# Editing a minibinder against archaeal NADH-quinone oxidoreductase subunit C

The target is NADH-quinone oxidoreductase subunit C from Archaea.

Target sequence: MSEPEAEKAKPKPKPPAKEDEKLKAELEKALGDIVEVWIPRAKRIFIKVKPGDHRKVIQWMKDNWDVQHVTTITGLDRGEAFEIVYHLYKYQGYRTYPNIKTEIPKNNPKIETIVDILPAANFYEREVHDLLGIVFENHPNLTRLILPEDWPEGVYPLRKDWLPEGVE

Starting binder sequence: SKRKEYKKKLLKHLAKQIKKNPDDEFKIHLKRIARRIIRHFGDDDDDPDVKKEFIELFKELLN

A model of the two together, with the target as the first chain:
Amino acid sequence: MSEPEAEKAKPKPKPPAKEDEKLKAELEKALGDIVEVWIPRAKRIFIKVKPGDHRKVIQWMKDNWDVQHVTTITGLDRGEAFEIVYHLYKYQGYRTYPNIKTEIPKNNPKIETIVDILPAANFYEREVHDLLGIVFENHPNLTRLILPEDWPEGVYPLRKDWLPEGVE
Amino acid sequence: SKRKEYKKKLLKHLAKQIKKNPDDEFKIHLKRIARRIIRHFGDDDDDPDVKKEFIELFKELLN
């Protein structure tokens, strides 16, 4: 019998722990009017907020959880809106990965920067701006980072239909 | 197609930046970006063969 390429099965995700539920309760007590919180598995806390309120959540996490690290910031074209996900890391105490999600309209897509709160966000916001055309308001240097210098303006490679069939 | 040409241009540019940049942390970041872009290109076309094509192209470009 030949050995297939499944020589190492990935472990199943662990269900939420008591510590995860305590962190969720902290968020809901402090920010419950503006957040929707869920825990799909241990050490992963997902937070959905409106744009603008994302700054309140991130500032709260910095102040109360000593969150300083930005793992990444990702943008996604969901068809009817852009979604931005801030992947942070809580190092203090029970280590976990907060994921803050927010959606913005695709027409005139803009959102306030978080660089003044978490300076490590700087290059990730430039990346998202390059690839999706989202404007991060008050970013200190929102210039091209990823795309070639001669890349055409207005062409964003992570958008759906960014160069529709037949467009010249 | 023209979309495919632009996708290849972007990956060629990223590979060039990775090869010339001495900063290991920045190289790791650029490789992560390229992987994310390749995944998106495969999902955007809803075709696993497209993802494999871009993975192979990028591996070749880094050599």

All structures and binding outcomes here are computed predictions, not laboratory measurements.

## Round 1: L10I+R32N

L10I+R32N produces essentially unaltered predicted binding, so the starting design remains the parent, the best design so far. In the binder's first helix, Ile10 packs against target Leu147, Trp151 and Pro157 just as Leu10 does, suggesting that either hydrophobic isomer fits. In the second helix, Arg32 only grazes target Thr71 and Tyr124, and Asn32 makes no stable contact.

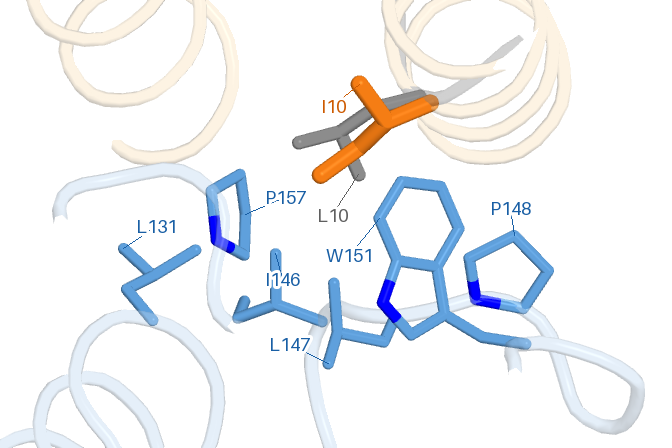
L10I near target Leu147, Trp151 and Pro157, with the old side chain gray, the new one orange and target residues blue. Dashes in these pictures mark polar contacts in a single prediction; some don't hold up in repeat predictions, and the text doesn't count them.

## Round 2: K9Y+L10K

The K9Y+L10K variant's affinity is estimated to be far below the parent's, and it is discarded. The parent's Lys9 forms a salt bridge with target Asp150 and rests against Trp151, but the variant cannot be placed reliably on the target. Burying a charge in the hydrophobic site of binder Leu10 is a likely cause, although the lost salt bridge could contribute.

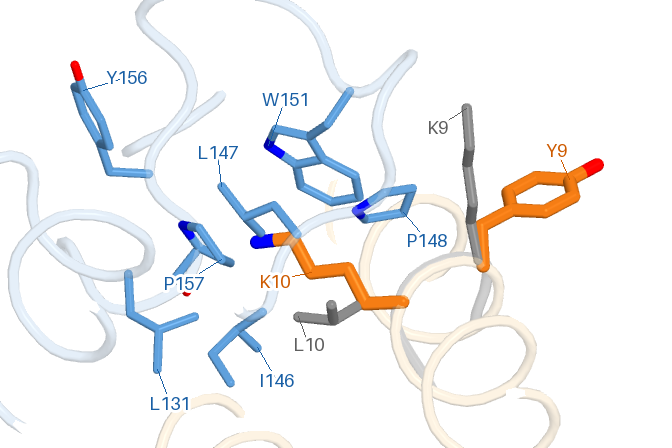
K9Y+L10K, laid onto the parent's pose, near target Leu147, Pro148, Trp151 and Pro157.

## Round 3: L10T+L14W

Predicted binding strength for L10T+L14W seems far lower than for the parent, which is retained. No dependable bound arrangement emerges. Binder Thr10 is smaller and more polar than the leucine it replaces, while Trp14 adds bulk where Leu14 only brushes target Ile146. Either could disrupt the first helix's fit.

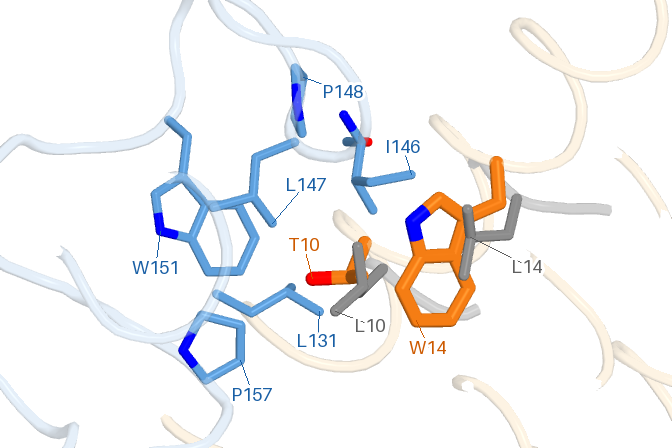
L10T+L14W near target Ile146, Leu147, Trp151 and Pro157.

## Round 4: K2E+I37Y

K2E+I37Y produces weaker predicted binding and is dropped. Binder Lys2 lies just within reach of target Glu168, whereas Glu2 packs on Val167. In the second helix, Tyr37 keeps the contact of Ile37 with target Leu131 and adds Pro157 and Leu158. The wider contact does not explain the decline. A large ring with a hydroxyl may suit this nonpolar site poorly, or the new negative charge may be unfavorable near target Glu168.

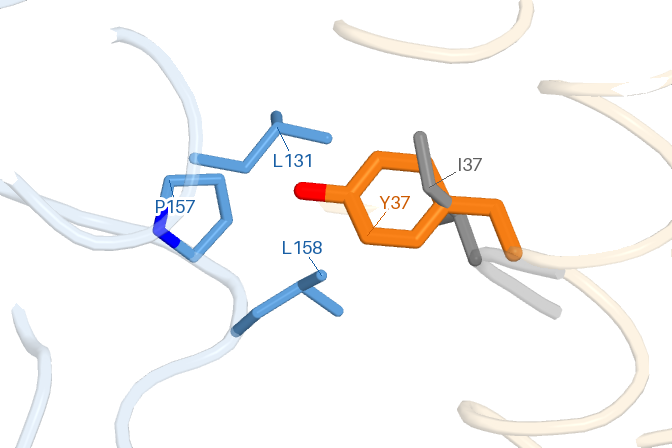
I37Y beside target Leu131, Pro157 and Leu158.

## Round 5: Y6Q+L14I

The estimated affinity of Y6Q+L14I is close to that of the parent, which stays in place. Binder Tyr6 packs on target Trp151, Pro152 and Trp162, and Gln6 retains the tryptophans but loses the proline. Ile14 sits more firmly against target Ile146 than Leu14 does. These changes may offset each other, but an aromatic ring at position 6 appears dispensable in this pairing.

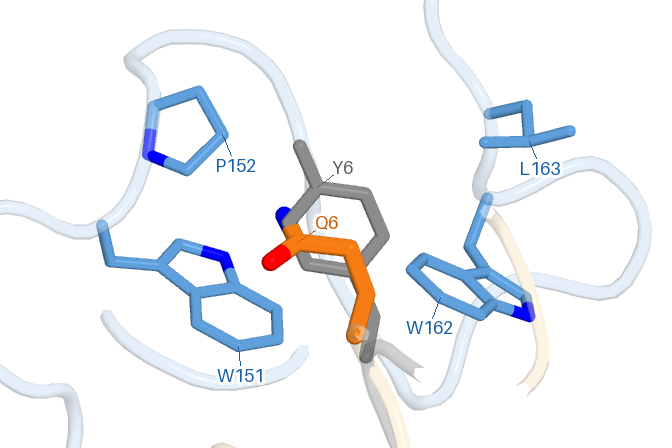
Y6Q beside target Trp151, Pro152 and Trp162.

## Round 6: I33V+R36M

Modelled binding strength for I33V+R36M seems level with the parent's, and neither edit is kept. In the binder's second helix, Val33 preserves the packing of Ile33 on target Glu127 and Ile146. Met36 gives up the salt bridge from Arg36 to target Glu127 and its packing on Thr74, leaving only glancing contacts. Binder Arg3 gains a hydrogen bond to the backbone of target Leu163. The salt bridge thus appears nonessential.

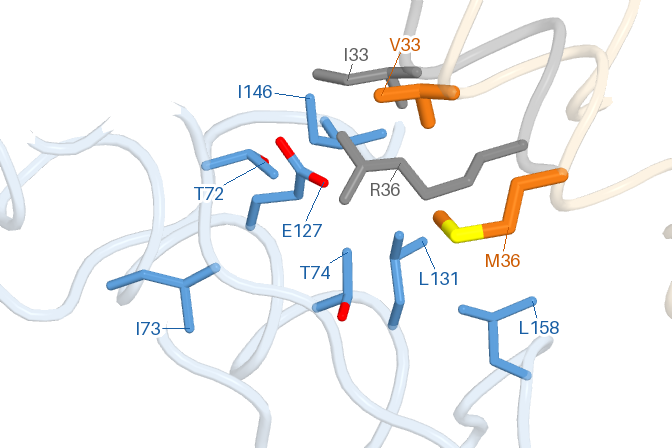
I33V+R36M near target Thr74, Glu127, Ile146 and Leu158.

## Round 7: R36I+D44V

R36I+D44V leaves predicted binding about the same, and the parent stands. Binder Ile36 trades the arginine's contacts with target Thr74 and Glu127 for packing on Leu158. At the end of the second helix, Asp44 skims target Lys160 and Trp162, and Val44 skims only Lys160. Binder Lys2 also settles against target Val167. Position 36 again tolerates a hydrophobic replacement.

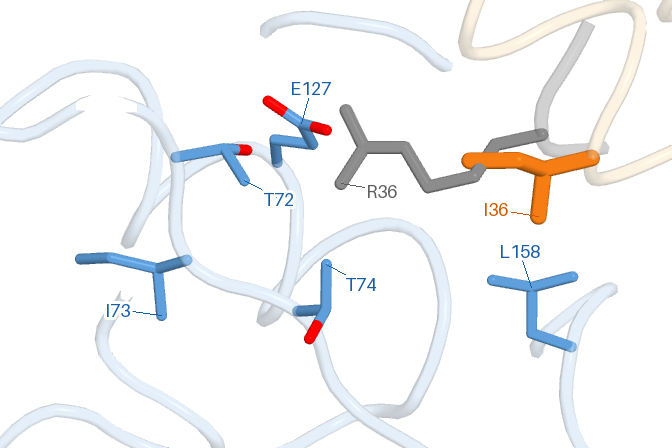
R36I near target Thr74, Glu127 and Leu158.

## Round 8: L10S+H13F

The L10S+H13F variant's affinity is estimated to be much lower than the parent's, and it is set aside. Its position on the target is too uncertain to assign contacts. Binder Ser10 probably cannot fill the space against target Leu147, Trp151 and Pro157, consistent with the lysine and threonine variants. Phe13 also replaces a histidine that packs on target Pro148, so the loss cannot be assigned to one edit.

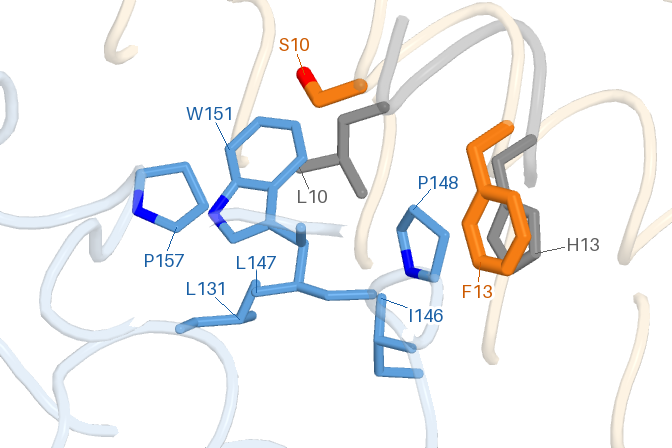
L10S+H13F near target Leu147, Pro148, Trp151 and Pro157.

## Round 9: K9Y+I33T

Predicted binding strength for K9Y+I33T seems higher than for the parent, and this variant becomes the new parent. Binder Tyr9 replaces the salt bridge to target Asp150 with a hydrogen bond and packs across Pro148, Asp150 and Trp151. Thr33 loses the isoleucine's contact with target Ile146 but hydrogen-bonds to Glu127. Binder Tyr6 also reaches target Pro164.

Both new side chains offer a hydroxyl to a carboxylate, and either may drive the gain. That Tyr9 is accommodated here points to L10K as the main problem in round 2.

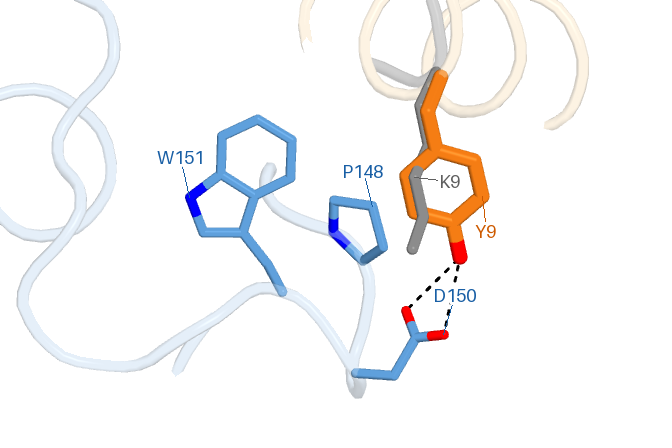
K9Y beside target Pro148, Asp150 and Trp151.

## Round 10: R3K+I37L

R3K+I37L produces tighter predicted binding, and both edits carry forward. Binder Arg3 packs on target Leu163, whereas Lys3 lies against Trp162 and Pro164. Leu37 leaves the isoleucine's partner, target Leu131, for Pro157 and Leu158, and binder Phe41 also meets Pro157. Binder Gln17 loses a hydrogen bond to the backbone of target Leu145, and Thr33 keeps its hydrogen bond to Glu127 but loses its packing there.

A closer fit along this target loop may outweigh those losses. Since Tyr37 also reaches Pro157 and Leu158, side-chain shape may matter more than contact alone.

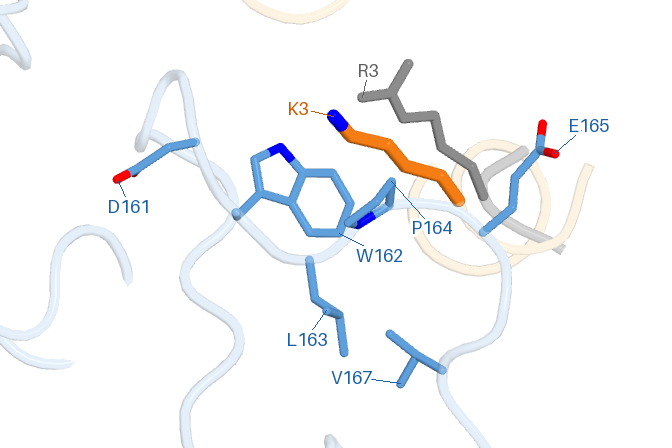
R3K near target Trp162, Leu163 and Pro164.

## Round 11: Y6W+T33Y

The estimated affinity of Y6W+T33Y is far below the parent's, so the pair is rejected. Binder Trp6 keeps the tyrosine's contacts with target Trp151, Pro152, Trp162 and Val167 and adds Pro164. Tyr33 packs on target Glu127, Leu131 and Ile146 but lacks the threonine's hydrogen bond. That loss alone is an unlikely explanation, because Ile33 and Val33 lack the bond too. Excess bulk at either position is more plausible.

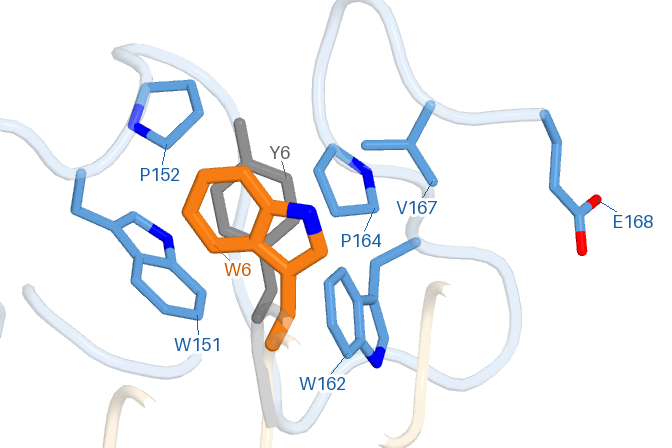
Y6W beside target Trp151, Pro152, Trp162, Pro164 and Val167.

## Round 12: D43E+D44Q

Computed binding strength for D43E+D44Q seems level with the parent's, and the parent is kept. Binder position 43 makes no lasting target contact with either acid. Where Asp44 has only marginal contacts, Gln44 packs on target Trp162 and hydrogen-bonds to it and to the backbone of Arg159. These bonds may yield little because water competes for such groups at an interface edge.

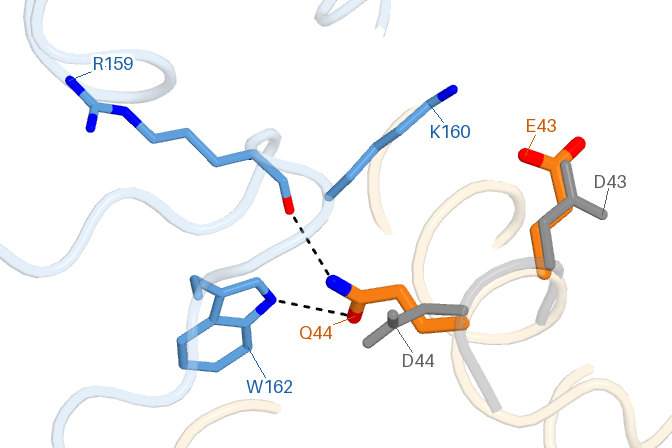
D43E+D44Q near target Arg159, Lys160 and Trp162.

## Round 13: K7E+R35Y

K7E+R35Y produces tighter predicted binding and becomes the parent. Binder Glu7 packs on target Trp162 as Lys7 does, and neither Arg35 nor Tyr35 engages the target steadily. Elsewhere, binder Thr33 regains its packing on target Glu127, and Phe41 reaches Trp162. The edited residues' own contacts do not explain the gain, which may reflect the binder's reduced positive charge or a small shift of its helices.

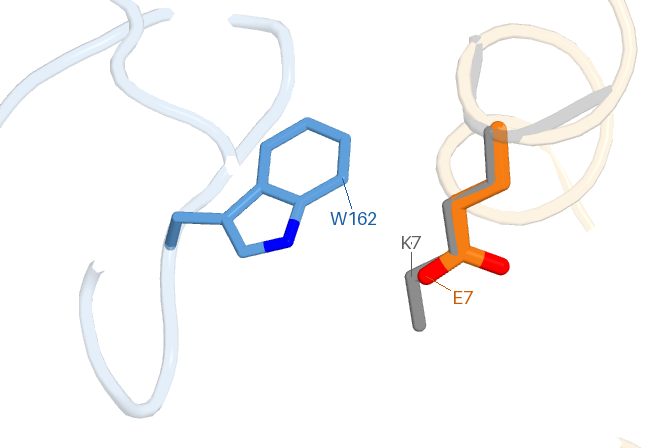
K7E beside target Trp162.

## Round 14: K2V+H13L

The K2V+H13L variant's affinity is estimated to be far lower than the parent's, and it goes no further. Binder Lys2 packs on target Pro164, while Val2 only brushes Leu163. Leu13 still packs on target Pro148 but cannot make the hydrogen bond that His13 now forms with the backbone of Ile146. Binder Lys3 and Tyr6 also lose target Pro164, and Phe41 loses Pro157. Either edit may unseat the first helix.

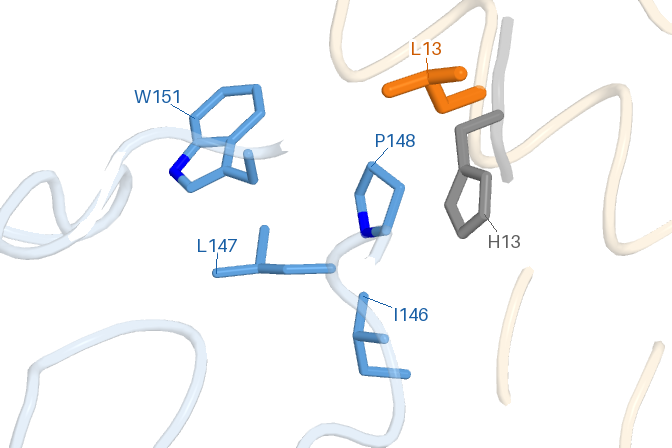
H13L near target Ile146, Leu147 and Pro148.

## Round 15: L14I+L30V

Predicted binding strength for L14I+L30V seems about equal to the parent's, and the edits are not adopted. Binder Ile14 again turns a light touch on target Ile146 into packing. In the second helix, Leu30 grazes target Ile146, and Val30 grazes both it and Phe123. These peripheral positions appear to tolerate conservative hydrophobic swaps.

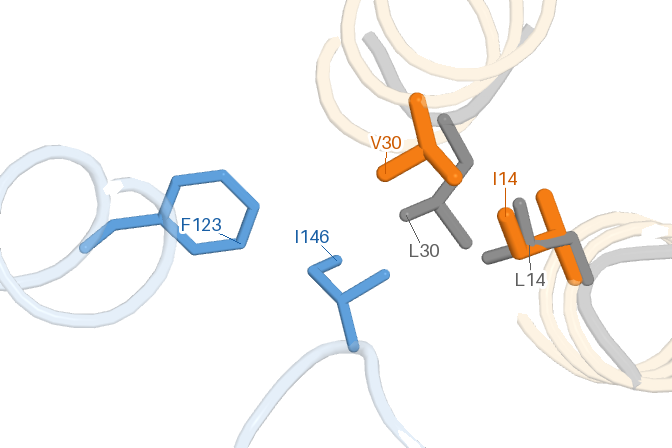
L14I+L30V near target Phe123 and Ile146.

## Round 16: Y6V+H13V

Y6V+H13V produces much weaker predicted binding, leaving the parent unchanged. Binder Val6 keeps target Trp162 and adds Leu163 but loses Trp151, Pro152 and Pro164. Val13 retains target Pro148 without the hydrogen bond to the Ile146 backbone, which binder Gln17 now bonds instead. Binder Tyr9, His29 and Phe41 lose packing on target Asp150, Glu127 and Pro157, respectively.

Valine may be too short at position 6, and it favors helices poorly. Every variant lacking His13 has a large predicted loss, though each carries a second edit.

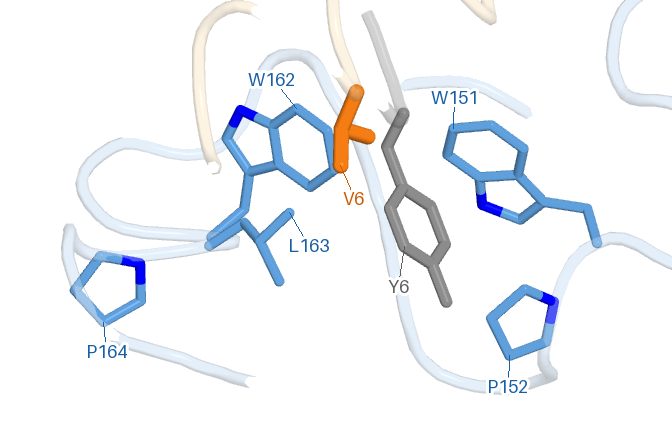
Y6V near target Trp151, Pro152, Trp162, Leu163 and Pro164.

## Round 17: K3W+D44N

The estimated affinity of K3W+D44N is lower than the parent's, and neither edit is retained. Binder Lys3 packs on target Trp162 and Pro164 and hydrogen-bonds to the Trp162 backbone. Trp3 loses Trp162 and lies on Leu163, Pro164 and Val167. Asn44 removes a like-charge pairing with target Asp161, but also the parent's bond to that residue's backbone and its packing on Lys160. Binder Tyr6 loses target Pro164, and His40 loses its bond to the Leu158 backbone.

Because variants with valine or glutamine at position 44 hold level, K3W is the likelier cause.

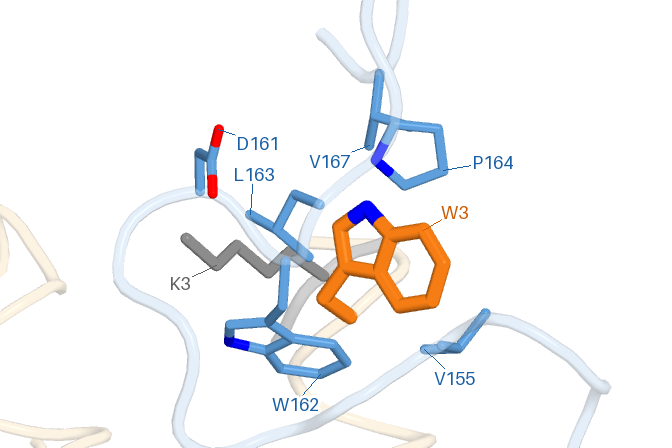
K3W near target Trp162, Leu163, Pro164 and Val167.

## The resulting design

The best design is the round 13 variant, carrying R3K+K7E+K9Y+I33T+R35Y+I37L. Its interface is modelled with confidence, and its predicted binding is far stronger than the starting design's.

Final binder sequence: SKKKEYEKYLLKHLAKQIKKNPDDEFKIHLKRTAYRLIRHFGDDDDDPDVKKEFIELFKELLN

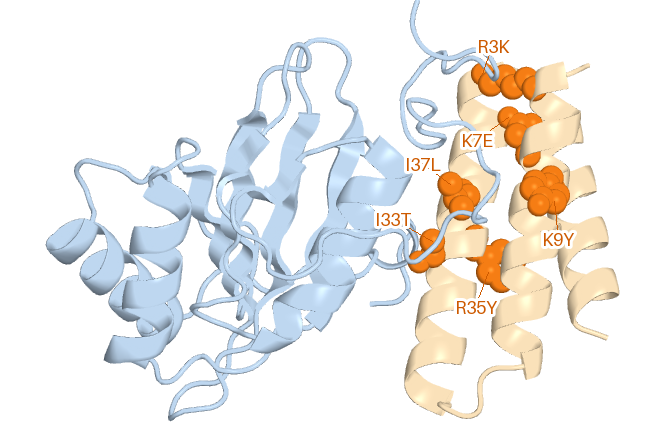
The final complex, with the target pale blue, the binder pale orange and side chains that differ from the start shown as orange spheres.

## What the predictions favor

The predictions favor a first helix seated against the target loop from Ile146 to Pro164, although paired edits make each individual preference an inference. Binder position 10 calls for leucine or isoleucine against target Leu147, Trp151 and Pro157. Histidine at 13 and tyrosine at 9 combine packing on target Pro148 with hydrogen bonds to the Ile146 backbone and Asp150, respectively. Lys3, Tyr6 and Glu7 of the binder cover target Trp162, with glutamine tolerated at 6 in an early variant.

On the second helix, the predictions favor a small hydrogen-bond donor at 33 for target Glu127 and leucine at 37 for Pro157 and Leu158. Binder Phe26, His29, His40 and Phe41 also line the interface but are untested, while positions 32, 36, 43 and 44 appear permissive.

The changes to avoid are polar or charged residues at 10, hydrophobic replacements for His13, and valine at 6. Large aromatic replacements at 3, 6, 14, 33 and 37, and the loss of Lys2, also appear only in variants with weaker predicted binding. Across these rounds, a matched size and polarity seem to matter more than added contact.